The target is a peptidylprolyl isomerase: MGVQKTILQEGNGPSPQKGDQVTMEYTGWLKTADNGKGKQFDSTTGHGPFKTPIGIGRVIKGWDEGVVQMKLGEKARLDISSDFAYGDQEFPGLIPPHSDLIFEVELKKIN

The starting binder is a nanobody, numbered sequentially along its chain: EVQLVESGGGVVQPGRSLRLSCAASGFTFSNYNMHWVRQAPGKGLEWIGNIYVGGYTRYNPSLKSLVTISRDDSTNTLYLQMNSLRAEDTAIYYCARSLYSGFVAVPTEEELDSWGKGTLVTVSS

Predicted complex (target, then binder):
């Protein structure tokens, strides 16, 4: 249960601290029963880079715990269990309740 | 300057339906998640629901069967359809813009950076 980070491309810079504003590129998929990428439900490609304070509850828990482990410039896969994501919450036609998720994320900027 | 102007409020009889509008200007409306929030007399704010970029909606579970949120990006307008109105639906209804455009952000009142002045709906016989 929780979040597991797998590095896809190493970064060279520092990691964000709790409360830092991060600028992220990402794509998110529903996780299939065989741990693969299912239906894509979100991507910054469609609405530009995502900026948020990190580690303080402004994003889903899997991001708060996963992104603070990244280095500036890193690309990573986050495997996020539903209780660290949307839990019982549903987005009809898009994200069923109790969905495990896969995100591919890139940490573009800290502050 | 970001502006959000609600309209369509007024006095309606119980059991009737009402559609509220929110006219947006001063920003690229199609790039933002949008919300409806209400405040009954003497009560705190109650989140009604939101609509994401792309048109996906999420509702307060206690109101889900009574409301529908839609958007028209070509006219920069957000809508709230309310059905089977009850006296307890009397409130000032606000539209608000989210700071965030994706699904990753946790919806909270602190995430709403721009608010309209609200429109009063009174449900009374």
């Amino acid at each position: 249960m929780g979040v597991q980070k797998t590095i896809l491309q190493e970064g060279n810079g520092p990691s964000p601290q709790k409360g830092d504003q991060v600028t992220m590129e990402y794509t998110g998929w529903l996780k299939t029963a065989d741990n693969g990428k299912g239906k894509q439900f979100d991507s910054t490609t469609g609405h530009g880079p995502f900026k948020t304070p990190i580690g303080i509850g402004r994003v889903i828990k899997g991001w708060d715990e996963g992104v603070v482990q990244m280095k500036l410039g890193e690309k990573a896969r986050l495997d996020i269990s539903s209780d660290f994501a949307y839990g019982d919450q549903e987005f009809p036609g898009l994200i069923p309740p109790h969905s495990d998720l896969i995100f591919e994320v890139e940490l573009k900027k800290i502050n | 300057e970001v502006q959000l102007v609600e309209s369509g409020g007024g006095v309606v009889q119980p059991g009737r339906s009402l559609r509220l509008s929110c006219a947006a200007s001063g920003f690229t409306f199609s790039n933002y998640n949008m919300h409806w929030v209400r405040q009954a007399p003497g009560k705190g704010l109650e989140w009604i629901g939101n609509i994401y970029v792309g048109g996906y909606t999420r509702y307060n579970p206690s109101l889900k069967s009574l409301v529908t949120i839609s958007r028209d990006d070509s006219t920069n307008t957000l809508y709230l359809q309310m059905n089977s109105l009850r006296a307890e639906d009397t409130a000032i209804y606000y539209c608000a813009r989210s700071l965030y455009s994706g699904f990753v952000a946790v919806p909270t009142e602190e995430e709403l950076d721009s608010w309209g002045k609200g429109t009063l709906v009174t449900v009374s016989s």

Every structure and effect described here is a computed prediction, not a measurement.

## Variant 1: Tyr56Ile and Val104Pro

The binder's Tyr56, in the CDR2 loop, rests against target Leu94. Its Val104, in CDR3, sits among target Tyr26, Phe50, Val59, Trp63 and Phe103 and shares a backbone hydrogen bond with Ile60. As a result of the two changes, predicted affinity falls, and the starting design remains the baseline.

No reliable pose emerges. Proline has no amide hydrogen to donate and may break the backbone pairing, but either change could be responsible.

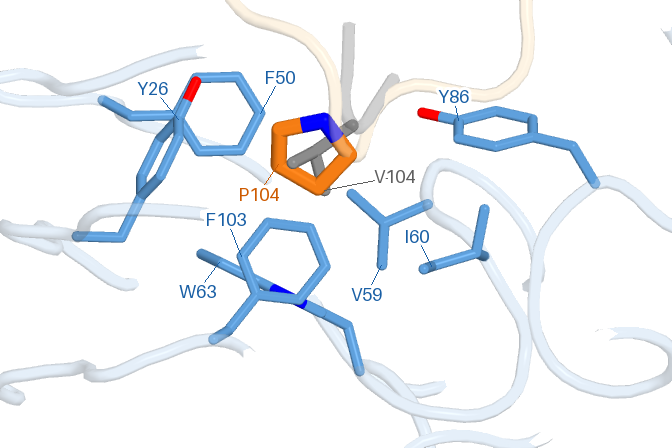
Val104Pro, with the old side chain gray, the new one orange, and target residues including Val59, Ile60 and Trp63 blue. The close-ups each come from a single predicted structure, whose polar contacts are dashed; a bond that most other predictions lack is treated as absent in the text.

## Variant 2: Gly102Met and Val106Leu

In CDR3, Gly102 only grazes target Tyr26, Asp42 and His47, while Val106 lies against target Arg58 and Val59 and pairs with that arginine's backbone. Together, the changes are expected to weaken the complex.

The binder's placement becomes uncertain. Both substitutions add bulk, so crowding at either site is plausible.

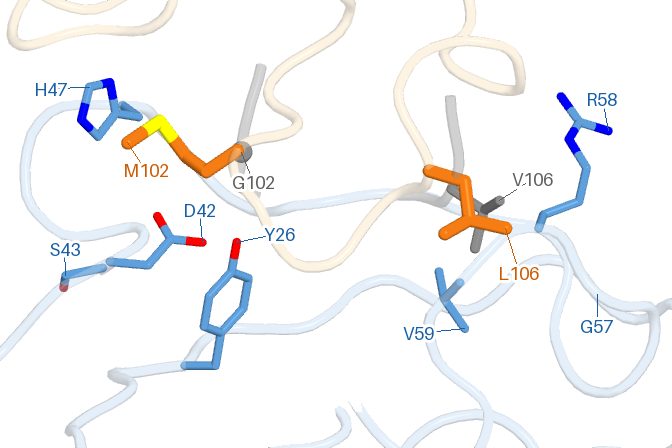
Gly102Met and Val106Leu near target Asp42, His47, Arg58 and Val59.

## Variant 3: Tyr100Thr and Phe103Trp

Tyr100 of CDR3 contacts target Phe50 and Thr52. The binder's Phe103 lies against target Asp42, Phe91 and Leu94, and its backbone hydrogen-bonds to Asp42 and Tyr86. The binder carrying both changes falls far short of the baseline in predicted binding.

There is no dependable structure to inspect. Tryptophan may be too large for the space at 103, although its effect cannot be separated from that of the threonine.

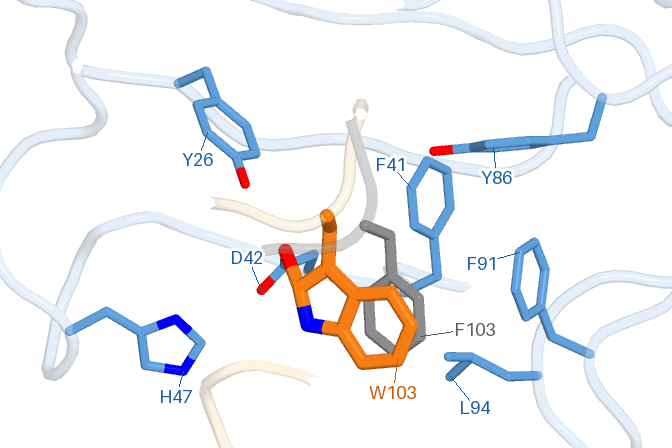
Phe103Trp among target Asp42, Tyr86, Phe91 and Leu94.

## Variant 4: Tyr56Trp

This change enlarges the CDR2 ring that touches target Leu94. Assessed against the target, the variant shows a large gain in predicted affinity and becomes the baseline.

Trp56 keeps the Leu94 contact, reaches target Phe91 and Pro92, and hydrogen-bonds to the Pro92 backbone. Its indole offers both a broad nonpolar face and an NH donor, which probably suits a hydrophobic loop with an available carbonyl. The gain comes despite the loss of a hydrogen bond between binder Ser101 and target His47.

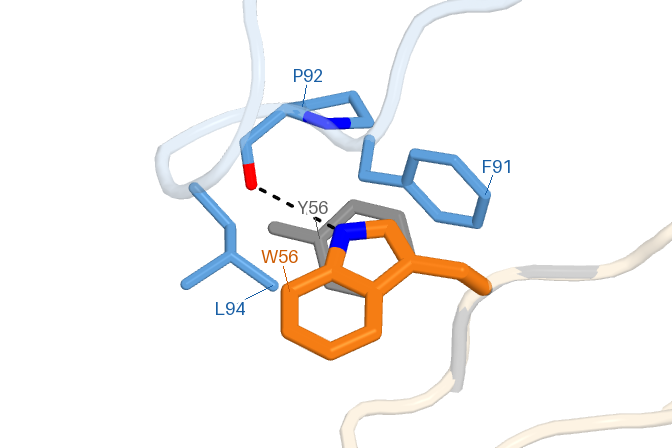
Tyr56Trp beside target Phe91, Pro92 and Leu94, with the old binder laid onto the new pose.

## Variant 5: Phe103Lys

A flexible, positively charged side chain replaces the binder ring that meets target Asp42, Phe91 and Leu94. The prediction classes this change as affinity-reducing.

Lys103 retains those contacts and both backbone hydrogen bonds, and adds a bond to the backbone of target Phe41. Elsewhere, binder Arg58 gains a hydrogen bond to target Gln89, while binder Tyr100 loses one to target Tyr26. Extra hydrogen bonds need not help: placing a charge against nonpolar side chains may cost more than they return.

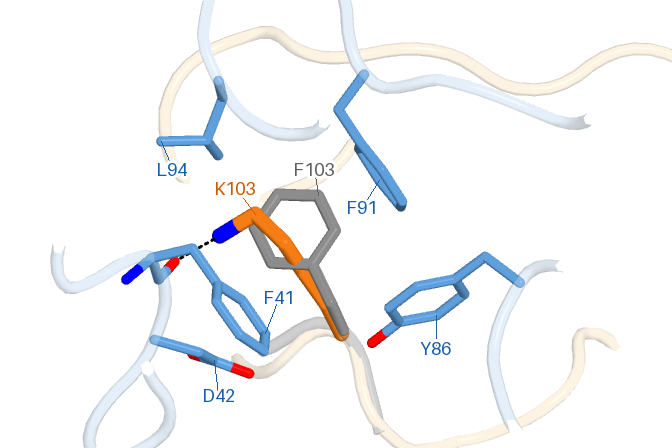
Phe103Lys with target Phe41, Asp42, Phe91 and Leu94.

## Variant 6: Ser101Tyr and Val104Pro

In the baseline's CDR3, Ser101 just brushes target His47, and Val104 fills the hydrophobic pocket around target Trp63. This pair is expected to weaken the complex greatly.

No convincing pose is found. Proline at 104 is the natural suspect, as in variant 1, though the bulky tyrosine may contribute.

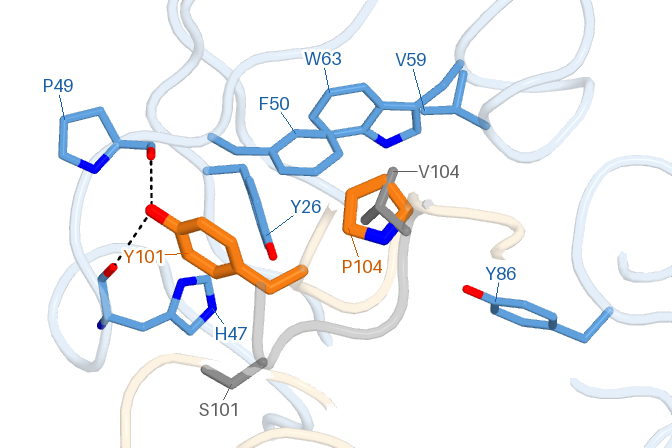
Ser101Tyr and Val104Pro near target His47, Phe50 and Trp63.

## Variant 7: Ser101Gln and Thr108Glu

Ser101 has only a marginal contact with target His47, and Thr108, further along CDR3, has no steady partner. With both changes, the binder outperforms the baseline in predicted binding, so both are carried forward.

Gln101 settles against His47, perhaps through its longer reach, while Glu108 makes no lasting contact. Binder Glu109 now leans on target Arg58, and binder Glu110 loses its salt bridge to that arginine. The benefit could come from either change or both.

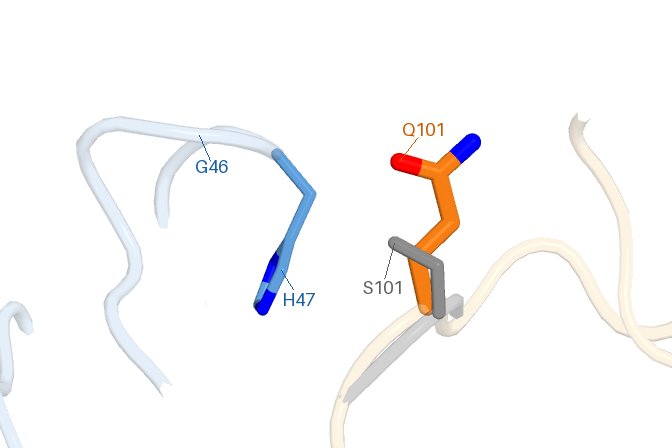
Ser101Gln beside target Gly46 and His47.

## Variant 8: Glu109Asn

Glu109 of CDR3, which rests on target Arg58, becomes shorter and neutral. The variant shows essentially no change in predicted affinity, and the baseline keeps Glu109.

Asn109 still touches that arginine, bonds to it through its own backbone, and also hydrogen-bonds to the backbone of target Gly57. These bonds may compensate for the lost charge.

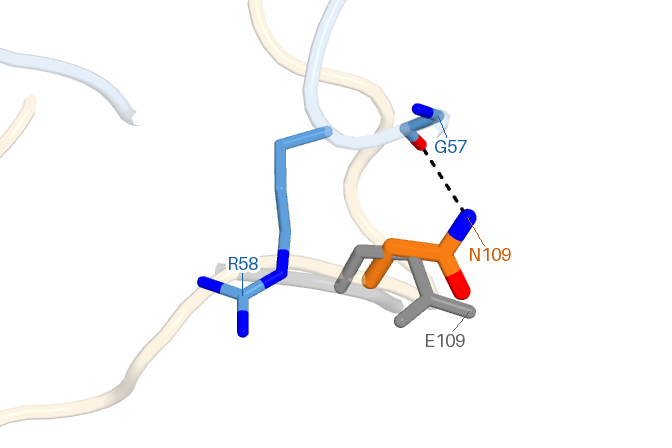
Glu109Asn beside target Gly57 and Arg58.

## Variant 9: Arg58Trp and Phe103Pro

The binder's own Arg58, in CDR2, lies along target Gln89 and Phe91. Its Phe103 also touches Phe91, while bonding through its backbone to target Asp42 and Tyr86. The pair is classed as strongly affinity-reducing in the prediction.

The binder cannot be placed with confidence. Proline removes both the ring and the backbone NH at 103, a plausible cause, but the tryptophan's share is unknown.

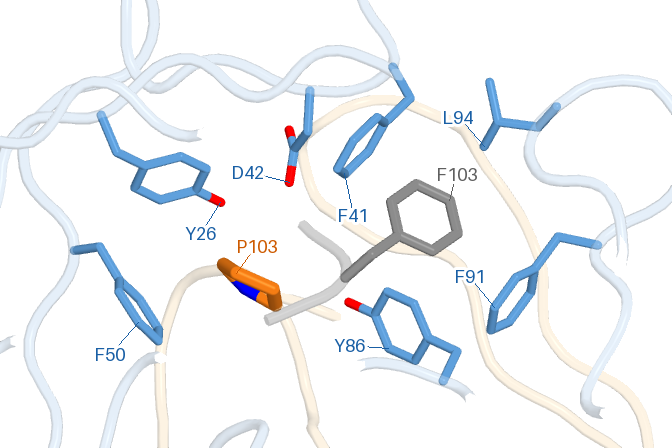
Phe103Pro among target Asp42, Tyr86, Phe91 and Leu94.

## Variant 10: Phe103Tyr

This change adds a hydroxyl to the binder ring lying against target Asp42, Phe91 and Leu94. As a result, predicted affinity drops.

Tyr103 makes the same contacts and backbone bonds, so these do not explain the loss. One possibility is that the hydroxyl gives up water without finding a new partner.

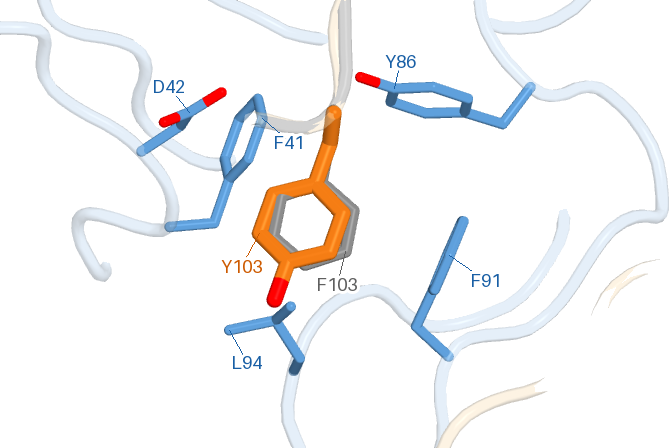
Phe103Tyr with target Asp42, Tyr86, Phe91 and Leu94.

## Variant 11: Thr57Glu

Thr57 of CDR2 makes only glancing contact with target Gln89. Glutamate here is expected to leave the complex about as stable as before, and it is not adopted.

Glu57 has no persistent target contact. Although both its neighbours engage the target, this side chain seems to contribute little.

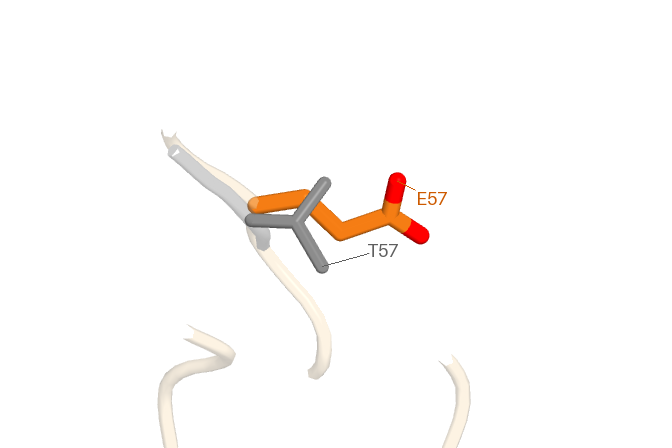
Thr57Glu, with no target residue close enough to be drawn.

## Variant 12: Trp56Leu

The binder's Trp56 covers target Phe91, Pro92 and Leu94 and bonds to the Pro92 backbone. Carrying leucine instead, the binder does far worse than the baseline in predicted binding.

Leu56 touches target Gln89 and Phe91 but loses Pro92, Leu94 and the hydrogen bond. Hydrophobicity alone appears insufficient here; the indole's reach and its donor probably matter.

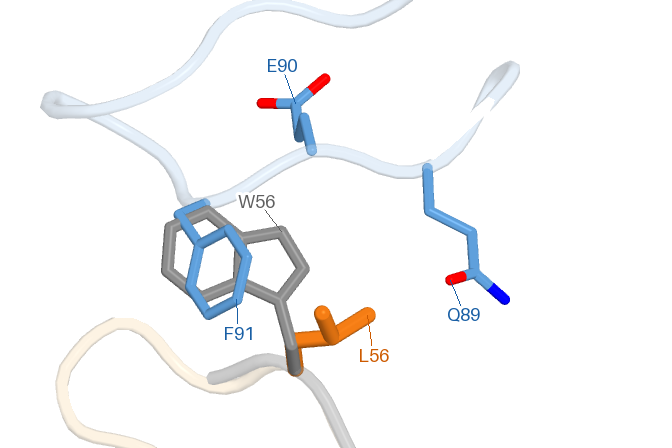
Trp56Leu near target Gln89, Glu90 and Phe91, with the old binder laid onto the new pose.

## Variant 13: Gln101His and Glu109Ile

In CDR3, Gln101 contacts target His47, and Glu109 contacts target Arg58. Assessed against the target, this variant shows a loss in predicted affinity.

His101 still meets His47, whereas Ile109 no longer holds any steady contact. A nonpolar side chain may be a poor partner for the arginine, though the histidine could also contribute to the loss.

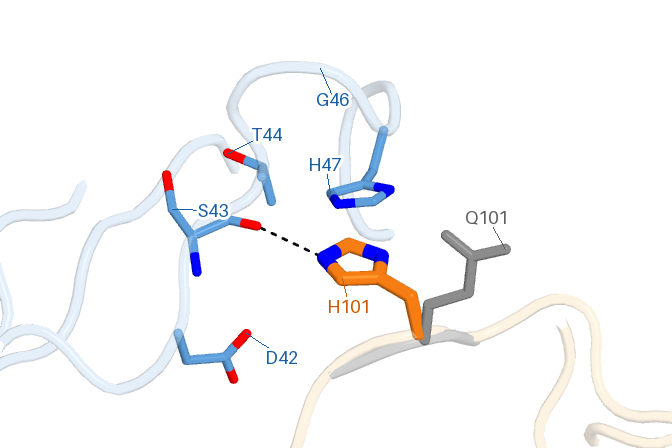
Gln101His near target Asp42, Gly46 and His47.

## Variant 14: Arg58Ser and Val104Trp

Binder Arg58 contacts target Gln89 and Phe91, and binder Val104 occupies the pocket lined by target Tyr26, Phe50 and Trp63. The prediction classes the pair as strongly affinity-reducing.

No trustworthy pose results. Tryptophan probably overfills the pocket, and serine may be too short to keep the CDR2 contacts, but neither is tested alone.

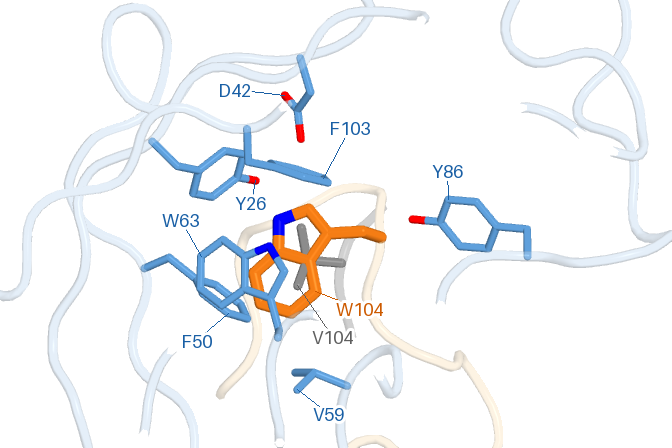
Val104Trp among target Tyr26, Phe50, Val59 and Trp63.

## Variant 15: Trp56Tyr and Tyr100Asp

Binder Trp56, on target Phe91, Pro92 and Leu94, reverts to tyrosine. Binder Tyr100, which touches target Phe50 and hydrogen-bonds to Tyr26, becomes acidic. As a result, predicted affinity falls sharply.

The pose is uncertain. Undoing the large gain of variant 4 probably accounts for much of the loss, and a charge beside Phe50 may add to it.

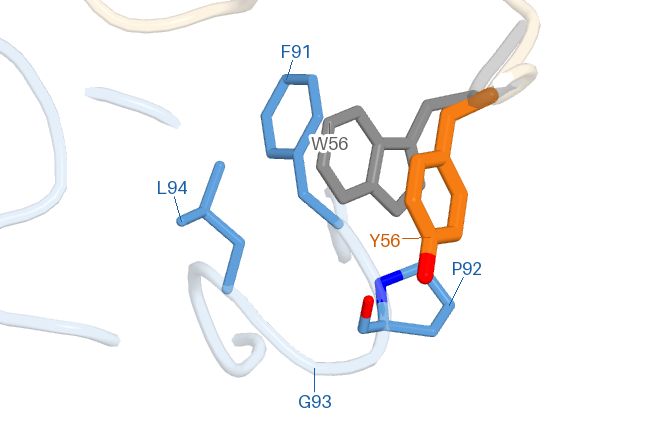
Trp56Tyr near target Phe91, Pro92 and Leu94, with the variant laid onto the earlier design's pose.

## Variant 16: Val104Ile

The binder's pocket residue, surrounded by target Tyr26, Phe50, Val59, Trp63 and Phe103, grows by one carbon. This is expected to leave the strength of the complex about the same, and valine stays.

Ile104 keeps all those contacts and the backbone bond with target Ile60. The pocket seems to accept a slightly larger branched side chain without rewarding it.

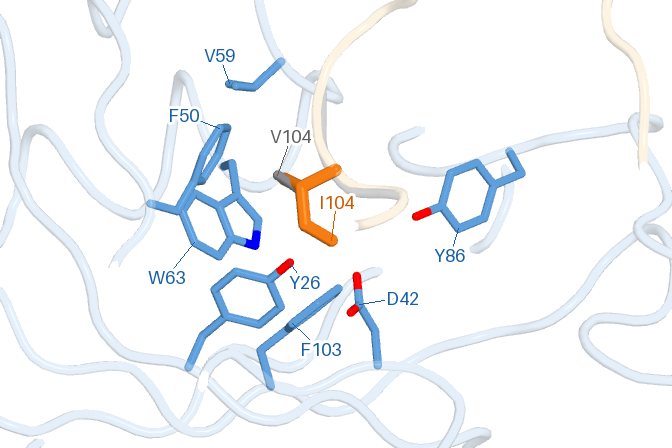
Val104Ile among target Tyr26, Phe50, Val59, Trp63 and Phe103.

## Variant 17: Tyr100His and Glu111Arg

In CDR3, Tyr100 engages target Tyr26 and Phe50, while Glu111 scarcely reaches target Arg58. The binder carrying both changes trails the baseline by a wide margin in predicted binding.

Its contacts cannot be read reliably. Reversing the charge at 111 could repel the target's arginine, but the histidine may also be unfavorable.

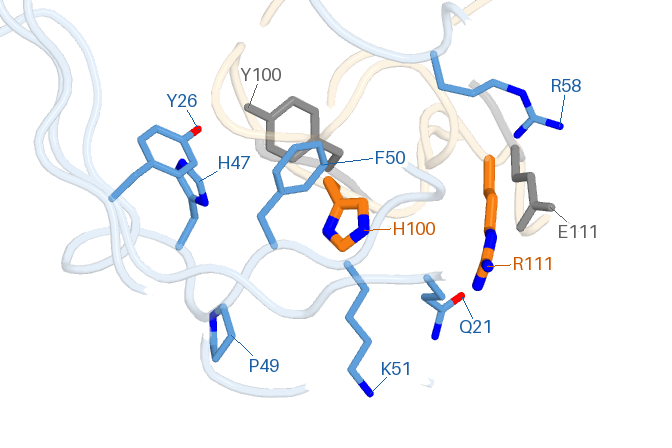
Tyr100His and Glu111Arg near target Tyr26, Phe50 and Arg58, with the variant laid onto the earlier design's pose.

## Variant 18: Tyr100Val

A small nonpolar side chain replaces the binder tyrosine that rests on target Phe50 and bonds to Tyr26. The variant shows about the same predicted affinity, so the baseline stands.

Val100 loses the hydrogen bond and only skims Phe50, while the backbone of binder Glu109 gains a bond to target Arg58. The tyrosine thus appears dispensable. The losses in variants 3, 15 and 17 more likely reflect the accompanying changes or the polar replacements at 100.

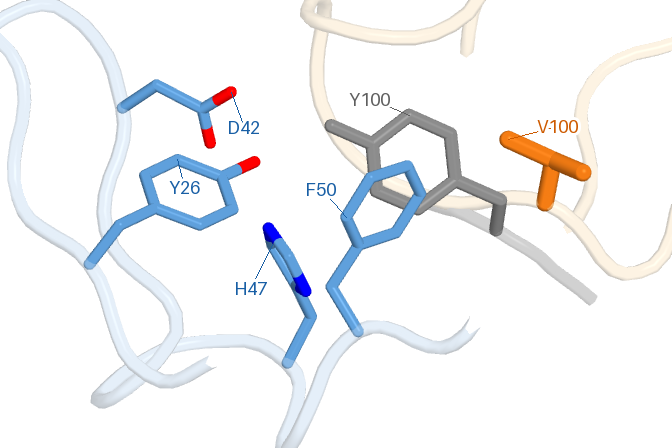
Tyr100Val near target Tyr26, His47 and Phe50.

## Variant 19: Val104Pro

Proline is now the sole change, replacing the binder valine that fills the pocket and pairs with the backbone of target Ile60. The prediction classes it as strongly affinity-reducing.

Again no reliable pose forms, and this time the proline alone is sufficient. Its missing amide hydrogen and constrained ring probably disrupt the backbone pairing and pocket fit that valine and isoleucine share.

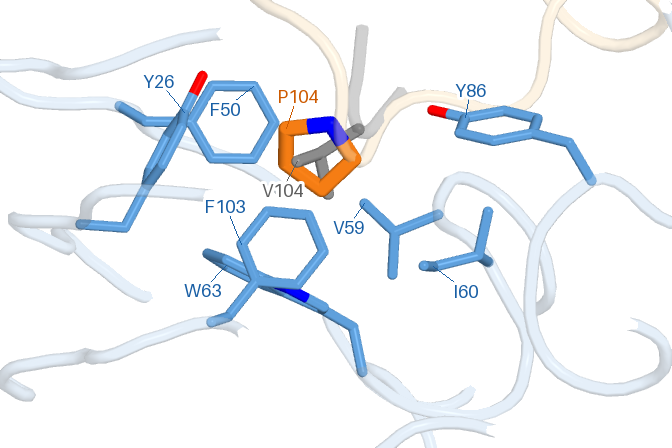
Val104Pro among target Tyr26, Val59, Ile60 and Trp63.

## The final design and what the target favors

The best design carries Tyr56Trp, Ser101Gln and Thr108Glu: EVQLVESGGGVVQPGRSLRLSCAASGFTFSNYNMHWVRQAPGKGLEWIGNIYVGGWTRYNPSLKSLVTISRDDSTNTLYLQMNSLRAEDTAIYYCARSLYQGFVAVPEEEELDSWGKGTLVTVSS

Its interface is confidently modelled, and it is predicted to bind far better than the starting nanobody.

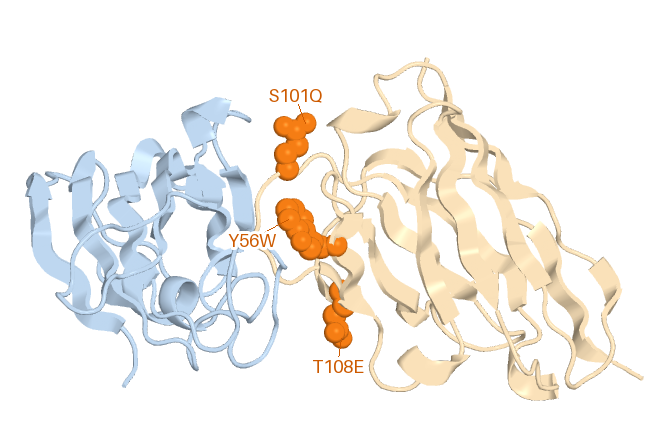
The final complex, with the target pale blue, the binder pale orange, and side chains that differ from the start as orange spheres.

The predictions favor a binder built around positions 56, 103 and 104. At 56, tryptophan spans target Phe91, Pro92 and Leu94 and bonds to the backbone there, doing far better than tyrosine or leucine. At 103, phenylalanine is preferred to the more polar tyrosine or lysine. At 104, valine or isoleucine fills the aromatic pocket while pairing with the backbone of target Ile60.

Around this core, the predictions allow more freedom. Binder position 57 accepts glutamate, 100 accepts valine, and 109 does about as well with asparagine as with glutamate beside target Arg58. Gln101 and Glu108 are favored as a pair, with their separate contributions unknown.

The clearest things to avoid are proline at 104, a smaller side chain at 56, and added polarity at 103. On the weaker evidence of paired changes, the predictions also disfavor proline at 103, much greater bulk at 102 to 104, and a positive charge near the target's Arg58.